# Side-chain replacements in a minibinder against a dehydrogenase

The target is a dehydrogenase.

Target sequence: MPTSYLDHNLALLAQLRALLIALGEAEQVSDESHALFMERFDELLMSLPKIPEDRHLGQDMICQVFHRYPQIAHLVPRDLLWFFGGDCLHFMPDEEIALYQELDERRFEAEEQDKPFDWNREKQMLALPEDSSRH

Starting binder sequence: MEERLKEFPDEEVRKLLLKFMKYAEEGNPEEVKKVLKELAEKKYPLKLSVNIKFFIYDYIEWLKRNR

Backbone model:
Amino acid sequence: MPTSYLDHNLALLAQLRALLIALGEAEQVSDESHALFMERFDELLMSLPKIPEDRHLGQDMICQVFHRYPQIAHLVPRDLLWFFGGDCLHFMPDEEIALYQELDERRFEAEEQDKPFDWNREKQMLALPEDSSRH
Amino acid sequence: MEERLKEFPDEEVRKLLLKFMKYAEEGNPEEVKKVLKELAEKKYPLKLSVNIKFFIYDYIEWLKRNR
């Protein structure tokens, strides 16, 4: 069953949090700097459900993952880059942004009609029809 | 929300978003529509146009919460 758009992205943030915890335990990063980063990350998890339109902390936290933890940058969910936007879009090629624009437009249409929207299913469908060019 | 205008270094974008905020707060849908049409006609680069759209949606949601 589809989850809400907010809950979908909160779950992805929880997954990223788990990766960062594991990285801290395995990589022997600066304990104080990492601890402060994780405190700010937990602030994001608390504030986002209350004020989803305030994207600034999330944009900063995600961009800092790319700077501080480049070894896991490839594991940052792409949906989160779109969800926060702003400087996060710099990590996305134009082709990927165009795909997310179409997906997000379909989400808004479904919400206006009070219809359920399965983000992951619709994302997969936008990528599916490429089998026609075969060899 | 006014602080987020600093995310947009282009003065033209800032002026148009200020107009949007003013007319949206005043409840003037015809003037809002004119500003949104002008923004669309400028054909800004992709990432900028997306972030303009996010600002617009975020301001509308902010107004709903603070009315």

Every structure here, like the effect of every sequence change, comes from computational prediction rather than measurement.

## Arg65 to Phe

Problem: Binder Arg65, in helix 3, forms a salt bridge with target Glu53. What happens when it becomes Phe?

Solution: Predicted binding is weaker, so the starting sequence remains the working design. Phe65 finds no lasting contact, and binder Lys47 loses its hydrogen bond to the backbone of target Met92. The missing charge pair is the likely cost.

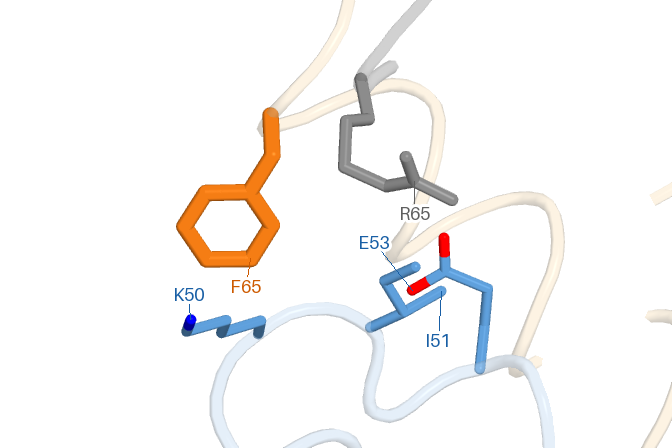
Arg65 to Phe, with the old side chain gray, the new one orange, and target Lys50, Ile51 and Glu53 blue. Only one of the repeated predictions is pictured each time, with dashes for its possible hydrogen bonds; the text goes by what most predictions agree on, which may be fewer bonds.

## Leu46 to Tyr

Problem: Binder Leu46, in helix 3, rests against target Asp94 and Ile97. How does Tyr fare there?

Solution: The variant underperforms badly in silico and is dropped. It cannot be placed reliably on the target, so its contacts are unknown. The aromatic ring may be too large for the space Leu occupies.

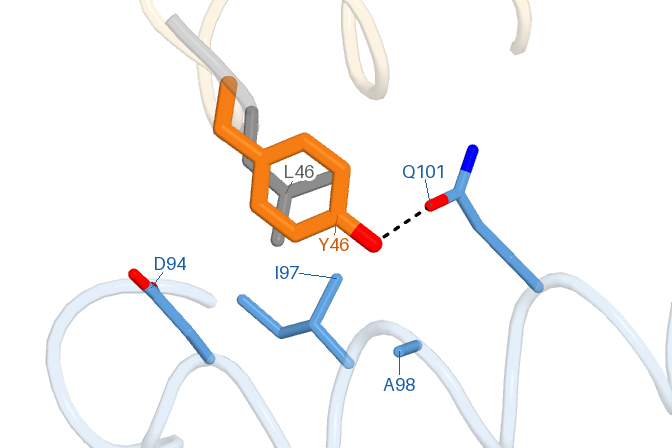
Leu46 to Tyr, with target Asp94, Ile97, Ala98 and Gln101.

## Leu46 to Asn and Asp58 to His

Problem: Binder Leu46 touches target Asp94 and Ile97. Farther along helix 3, Asp58 lies against target Glu53 and Arg55, forming a salt bridge with the latter. What do Asn46 and His58 do together?

Solution: Predicted affinity is about the same, and neither replacement is kept. Asn46 only grazes the target, while His58 keeps both neighbors and hydrogen-bonds to Arg55. Binder Arg4 trades a hydrogen bond to the backbone of target Glu53 for a salt bridge with target Asp54. Both changes may be tolerated, or their effects may cancel.

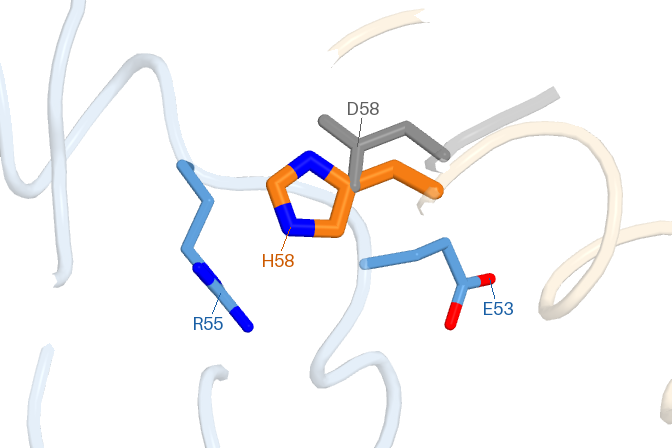
Asp58 to His, with target Glu53 and Arg55.

## Glu7 to Gln and Leu46 to Trp

Problem: Glu7, in a binder loop, touches and hydrogen-bonds to target His56, while binder Leu46 meets target Asp94 and Ile97. What follows from Gln7 with Trp46?

Solution: Predicted binding is far weaker, and the pair is discarded. No dependable bound arrangement emerges. The Tyr46 result suggests that bulk at position 46 is again a problem, although Gln7 may contribute.

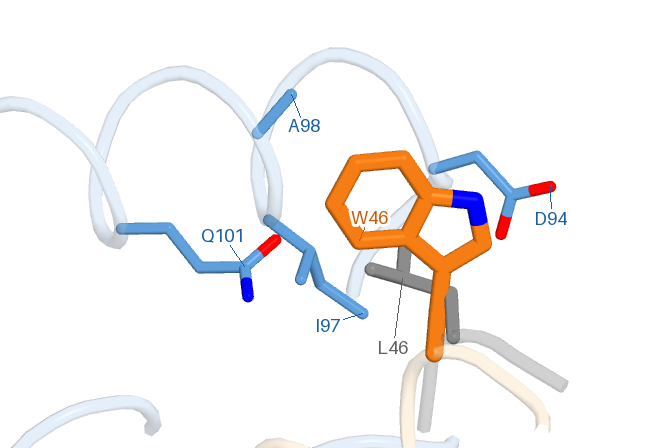
Leu46 to Trp, with target Asp94, Ile97, Ala98 and Gln101.

## Asp58 to Pro

Problem: Binder Asp58 contacts target Glu53 and pairs its charge with target Arg55. What is the effect of Pro here?

Solution: The replacement is computed to be highly unfavorable and is not adopted. The binder's placement becomes uncertain. Proline lacks a backbone amide hydrogen and probably distorts helix 3, which carries most of the interface.

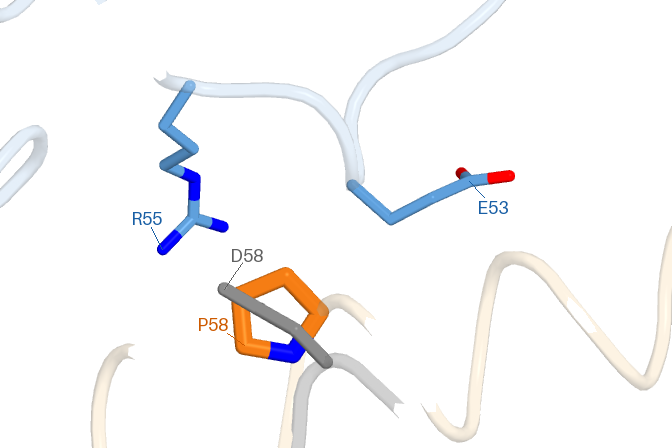
Asp58 to Pro, with target Glu53 and Arg55.

## Val13 to Ala

Problem: Binder Val13, in helix 1, has no persistent contact with the target. Does trimming it to Ala matter?

Solution: Predicted affinity hardly moves, and Val stays. Ala13 likewise has no regular partner on the target, which probably explains the indifference.

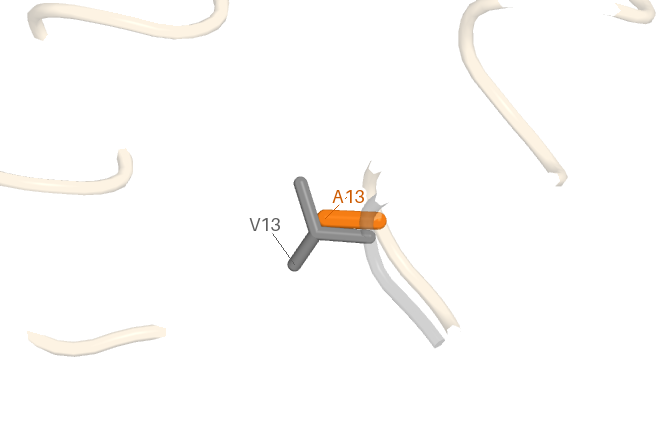
Val13 to Ala, with no target residue near enough to draw.

## Phe54 to Tyr

Problem: Binder Phe54, in helix 3, sits against target Trp82 and Gly85. What does the added hydroxyl of Tyr do?

Solution: The variant performs about equally in silico, so Phe remains. Tyr54 contacts target Arg55 and Gly85 and hydrogen-bonds to the backbone of Trp82, while binder Arg4 and Glu7 lose contacts with target His56. These gains and losses may offset each other.

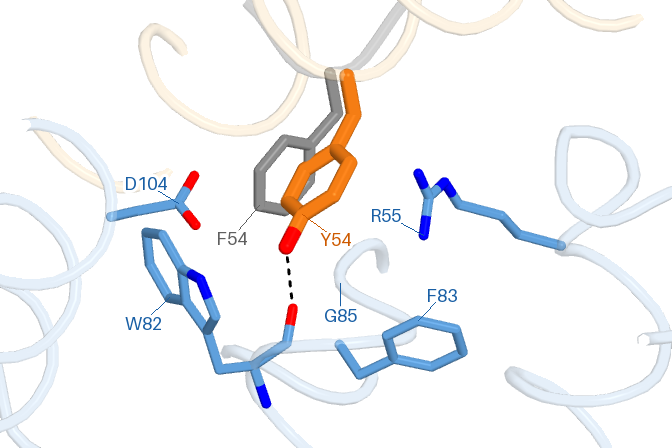
Phe54 to Tyr, with target Arg55, Trp82, Phe83, Gly85 and Asp104.

## Asn51 to Trp

Problem: Binder Asn51, in helix 3, nestles against target Gly86 and hydrogen-bonds to its backbone. How does Trp compare?

Solution: This variant is predicted to bind much more weakly and is set aside. It has no trustworthy position on the target. A glycine lets a small polar side chain approach the backbone closely, and Trp probably neither fits there nor reproduces the bond.

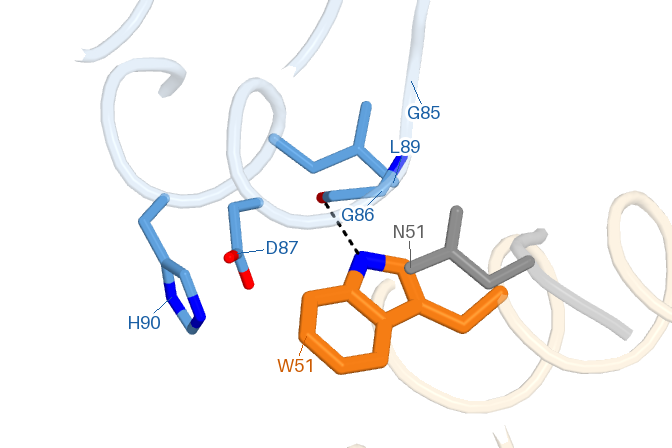
Asn51 to Trp, with target Gly85, Gly86, Asp87, Leu89 and His90.

## Arg4 to Lys

Problem: Arg4, in a binder loop, hydrogen-bonds to the backbone of target Glu53, touches target His56 and lies near the similarly charged target Arg55. What changes with Lys?

Solution: Predicted binding is essentially unchanged, and the working design keeps Arg. Lys4 retains only the backbone bond. Losing the His56 contact may be balanced by less repulsion from Arg55, or neither may matter much.

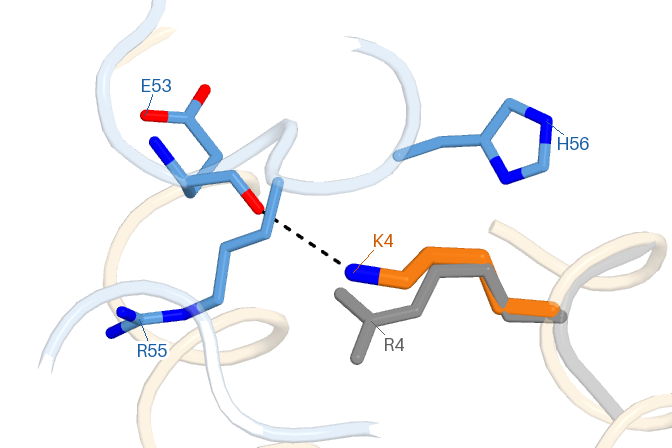
Arg4 to Lys, with target Glu53, Arg55 and His56.

## Glu61 to Arg and Arg65 to Glu

Problem: In binder helix 3, Glu61 just brushes target Glu53, while Arg65 forms a salt bridge with it. What if the two binder residues swap identities?

Solution: Predicted affinity is lower, and the swap is rejected. Arg61 now lies near target Arg55, and Glu65 near target Glu53. Exchanging an attraction for two like-charge pairings plausibly explains the drop, though neither replacement is isolated.

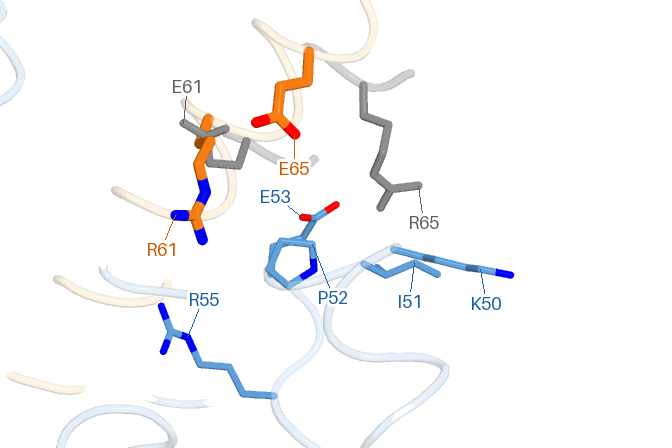
Glu61 to Arg and Arg65 to Glu, with target residues including Pro52, Glu53 and Arg55.

## Arg4 to Gln and Lys47 to Gln

Problem: Binder Arg4 contacts target Glu53 and His56. Lys47, in binder helix 3, lies across target Leu89 and Ile97 and hydrogen-bonds to the backbone of target Met92. How does Gln at both positions perform?

Solution: The pair underperforms by a wide margin in silico and is not kept. With no reliable complex to inspect, the cause is uncertain. Lys47 offers a long nonpolar stem and a charged tip that Gln may fail to mimic, but losing Arg4 could also matter.

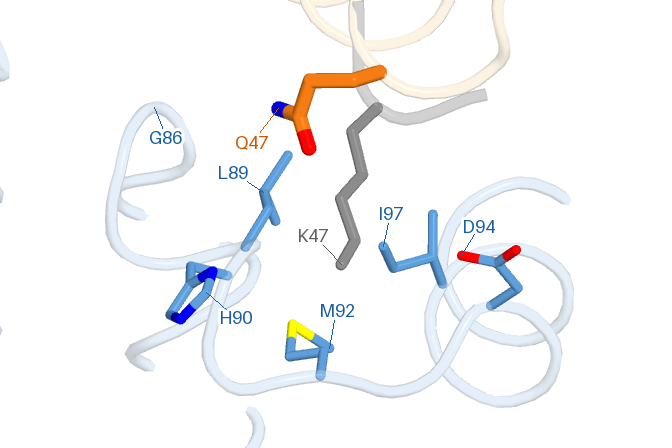
Lys47 to Gln, with target residues including Leu89, Met92 and Ile97.

## Val50 to Asp and Glu61 to Ser

Problem: Val50, in binder helix 3, fits among target Trp82, Leu89 and Gln101, while binder Glu61 scarcely reaches target Glu53. What comes of Asp50 with Ser61?

Solution: Predicted affinity is far lower, leaving the working design as it is. The binder has no well-defined placement. Burying a carboxylate among largely nonpolar neighbors is the likeliest penalty, though Ser61 is not tested alone.

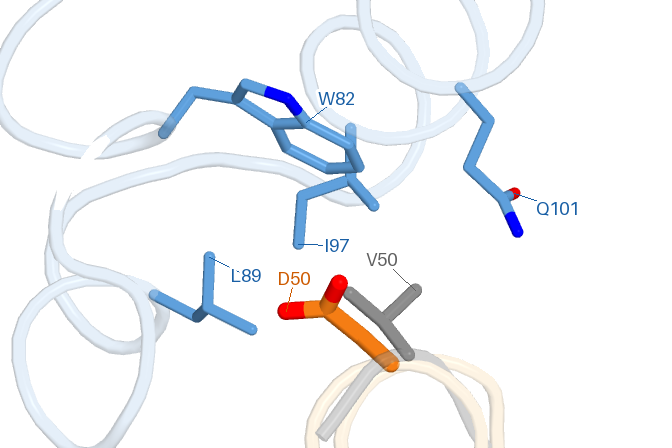
Val50 to Asp, overlaid on the earlier design's pose, with target Trp82, Leu89, Ile97 and Gln101.

## Asp58 to Arg

Problem: Binder Asp58 leans on target Glu53 and Arg55 and forms a salt bridge with the latter. What does reversing its charge with Arg do?

Solution: The variant is predicted to bind more tightly and becomes the working design. Arg58 still touches both residues and adds hydrogen bonds to the backbones of target Phe83 and Phe84. Meanwhile, binder Arg4 loses its bond to target Glu53, and binder Glu7 its hold on target His56. Arginine's reach to backbone carbonyls apparently outweighs these losses and the like charge of Arg55.

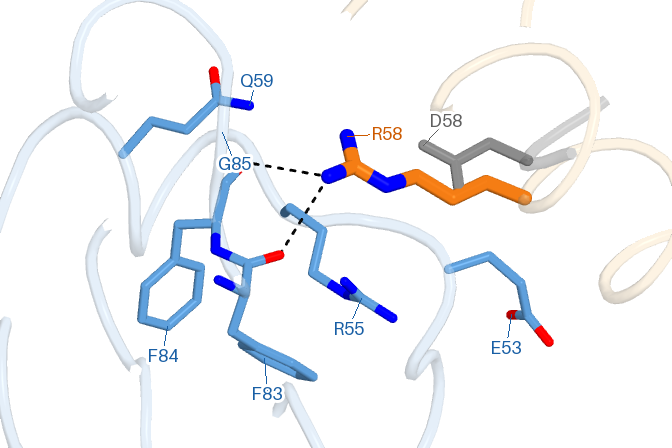
Asp58 to Arg, with target residues including Glu53, Arg55, Phe83 and Phe84.

## Glu7 to His

Problem: Binder Glu7 now only skims target His56 and Gly86. How does His behave in this loop position?

Solution: The replacement is computed to be roughly neutral and is not carried forward. His7 makes only glancing contact with target His56, and binder Arg65 loses its packing against target Glu53. Position 7 seems to contribute little.

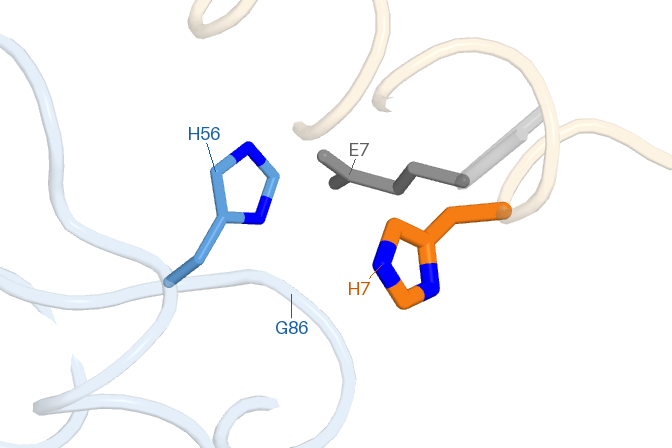
Glu7 to His, with target His56 and Gly86.

## Arg4 to Lys and Glu61 to Arg

Problem: Binder Arg4 now forms a salt bridge with target Asp54, and touches and hydrogen-bonds to target His56. Binder Glu61 grazes target Glu53. What results from Lys4 with Arg61?

Solution: Predicted binding is stronger, and both replacements enter the working design. Lys4 hardly reaches His56, whereas Arg61 settles against Glu53. A positive side chain may suit that acidic neighbor, and unlike the earlier swap, this variant retains binder Arg65. Still, Lys4 alone was neutral only in an earlier background, so the credit cannot be assigned.

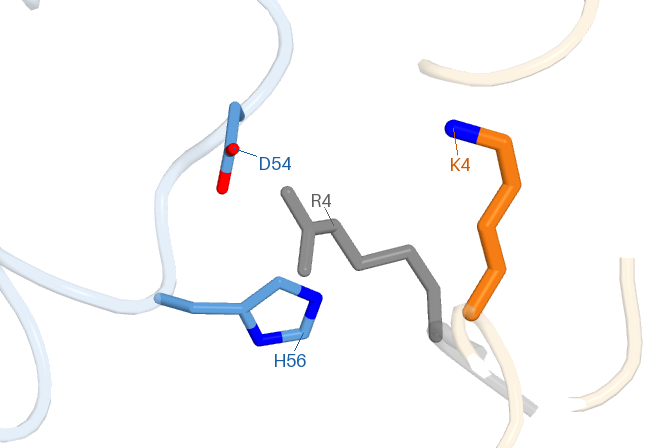
Arg4 to Lys, with target Asp54 and His56.

## Tyr57 to Arg

Problem: Binder Tyr57, in helix 3, lies against target Phe108. What happens when Arg takes its place?

Solution: The variant outperforms the working design in silico and succeeds it. Arg57 preserves the Phe108 contact and adds a salt bridge with target Glu105. Bridges also appear from binder Lys53 to target Glu105 and from binder Arg61 to target Glu111. Arginine probably suits this patch because it can rest on an aromatic ring while engaging a nearby carboxylate.

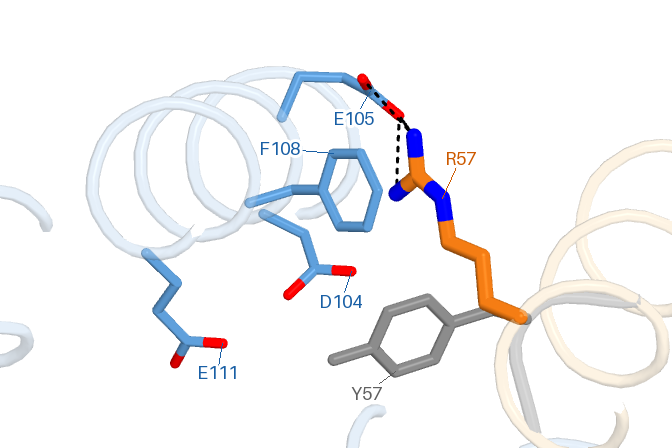
Tyr57 to Arg, with target Asp104, Glu105, Phe108 and Glu111.

## Phe54 to Ile and Arg61 to Glu

Problem: Binder Phe54 contacts target Trp82 and Gly85, while binder Arg61 forms a salt bridge with target Glu111 close to target Arg107. How do Ile54 and Glu61 fare together?

Solution: Predicted affinity is much lower, and neither is adopted. Ile54 keeps Trp82 but loses Gly85, and Glu61 faces the like charge of Glu111. New contacts link binder Lys4, Asn51 and Arg57 to target His56, Leu89 and Asp104, respectively, without compensating. Reduced packing and charge repulsion may both contribute.

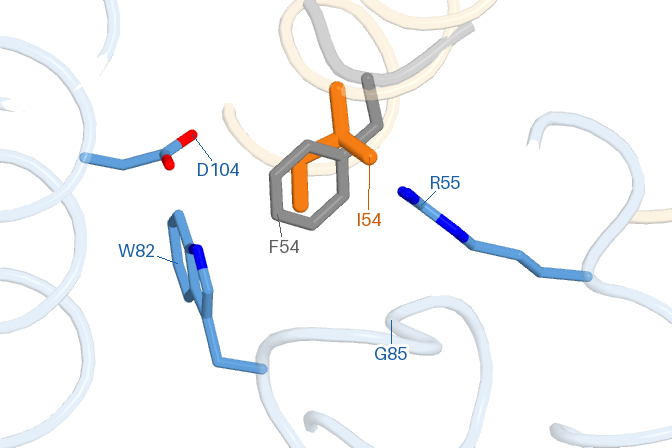
Phe54 to Ile, with target Arg55, Trp82, Gly85 and Asp104.

## The resulting design and what the target favors

The best design combines Arg4 to Lys, Tyr57 to Arg, Asp58 to Arg and Glu61 to Arg. Its predicted binding is far stronger than that of the starting design, and its interface is modelled with confidence.

Final binder sequence: MEEKLKEFPDEEVRKLLLKFMKYAEEGNPEEVKKVLKELAEKKYPLKLSVNIKFFIRRYIRWLKRNR

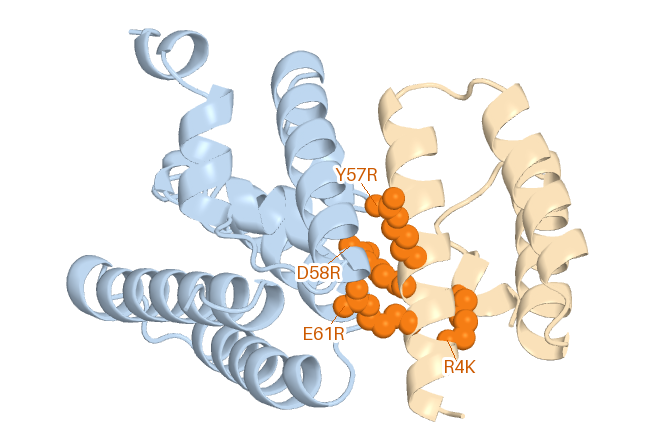
The whole final complex, with the target pale blue, the binder pale orange, and side chains that differ from the start as orange spheres.

The predictions favor an interface carried by binder helix 3. Toward one end, they favor a close fit: Leu46 against target Asp94 and Ile97, the long Lys47 across target Leu89 and Ile97, and the small nonpolar Val50 beside target Trp82 and Leu89. The compact, polar Asn51 bonds to the backbone of target Gly86, and an aromatic ring at binder position 54 covers target Gly85, with Phe and Tyr performing similarly.

Along the rest of the helix, they favor long, positive side chains. Binder Lys53 and Arg57 pair with target Glu105, Arg61 with target Glu111, and Arg65 with target Glu53, which binder Trp62 also touches. Binder Arg58 reaches the backbone of target Phe83, suggesting that a nearby like charge need not rule out a useful hydrogen bond donor.

The predictions disfavor large aromatics at binder positions 46 and 51, proline at 58, and loss of the positive charge at 65. Less certainly, because the evidence comes from paired replacements, they argue against Gln47, Asp50, Ile54 and a return to Glu61.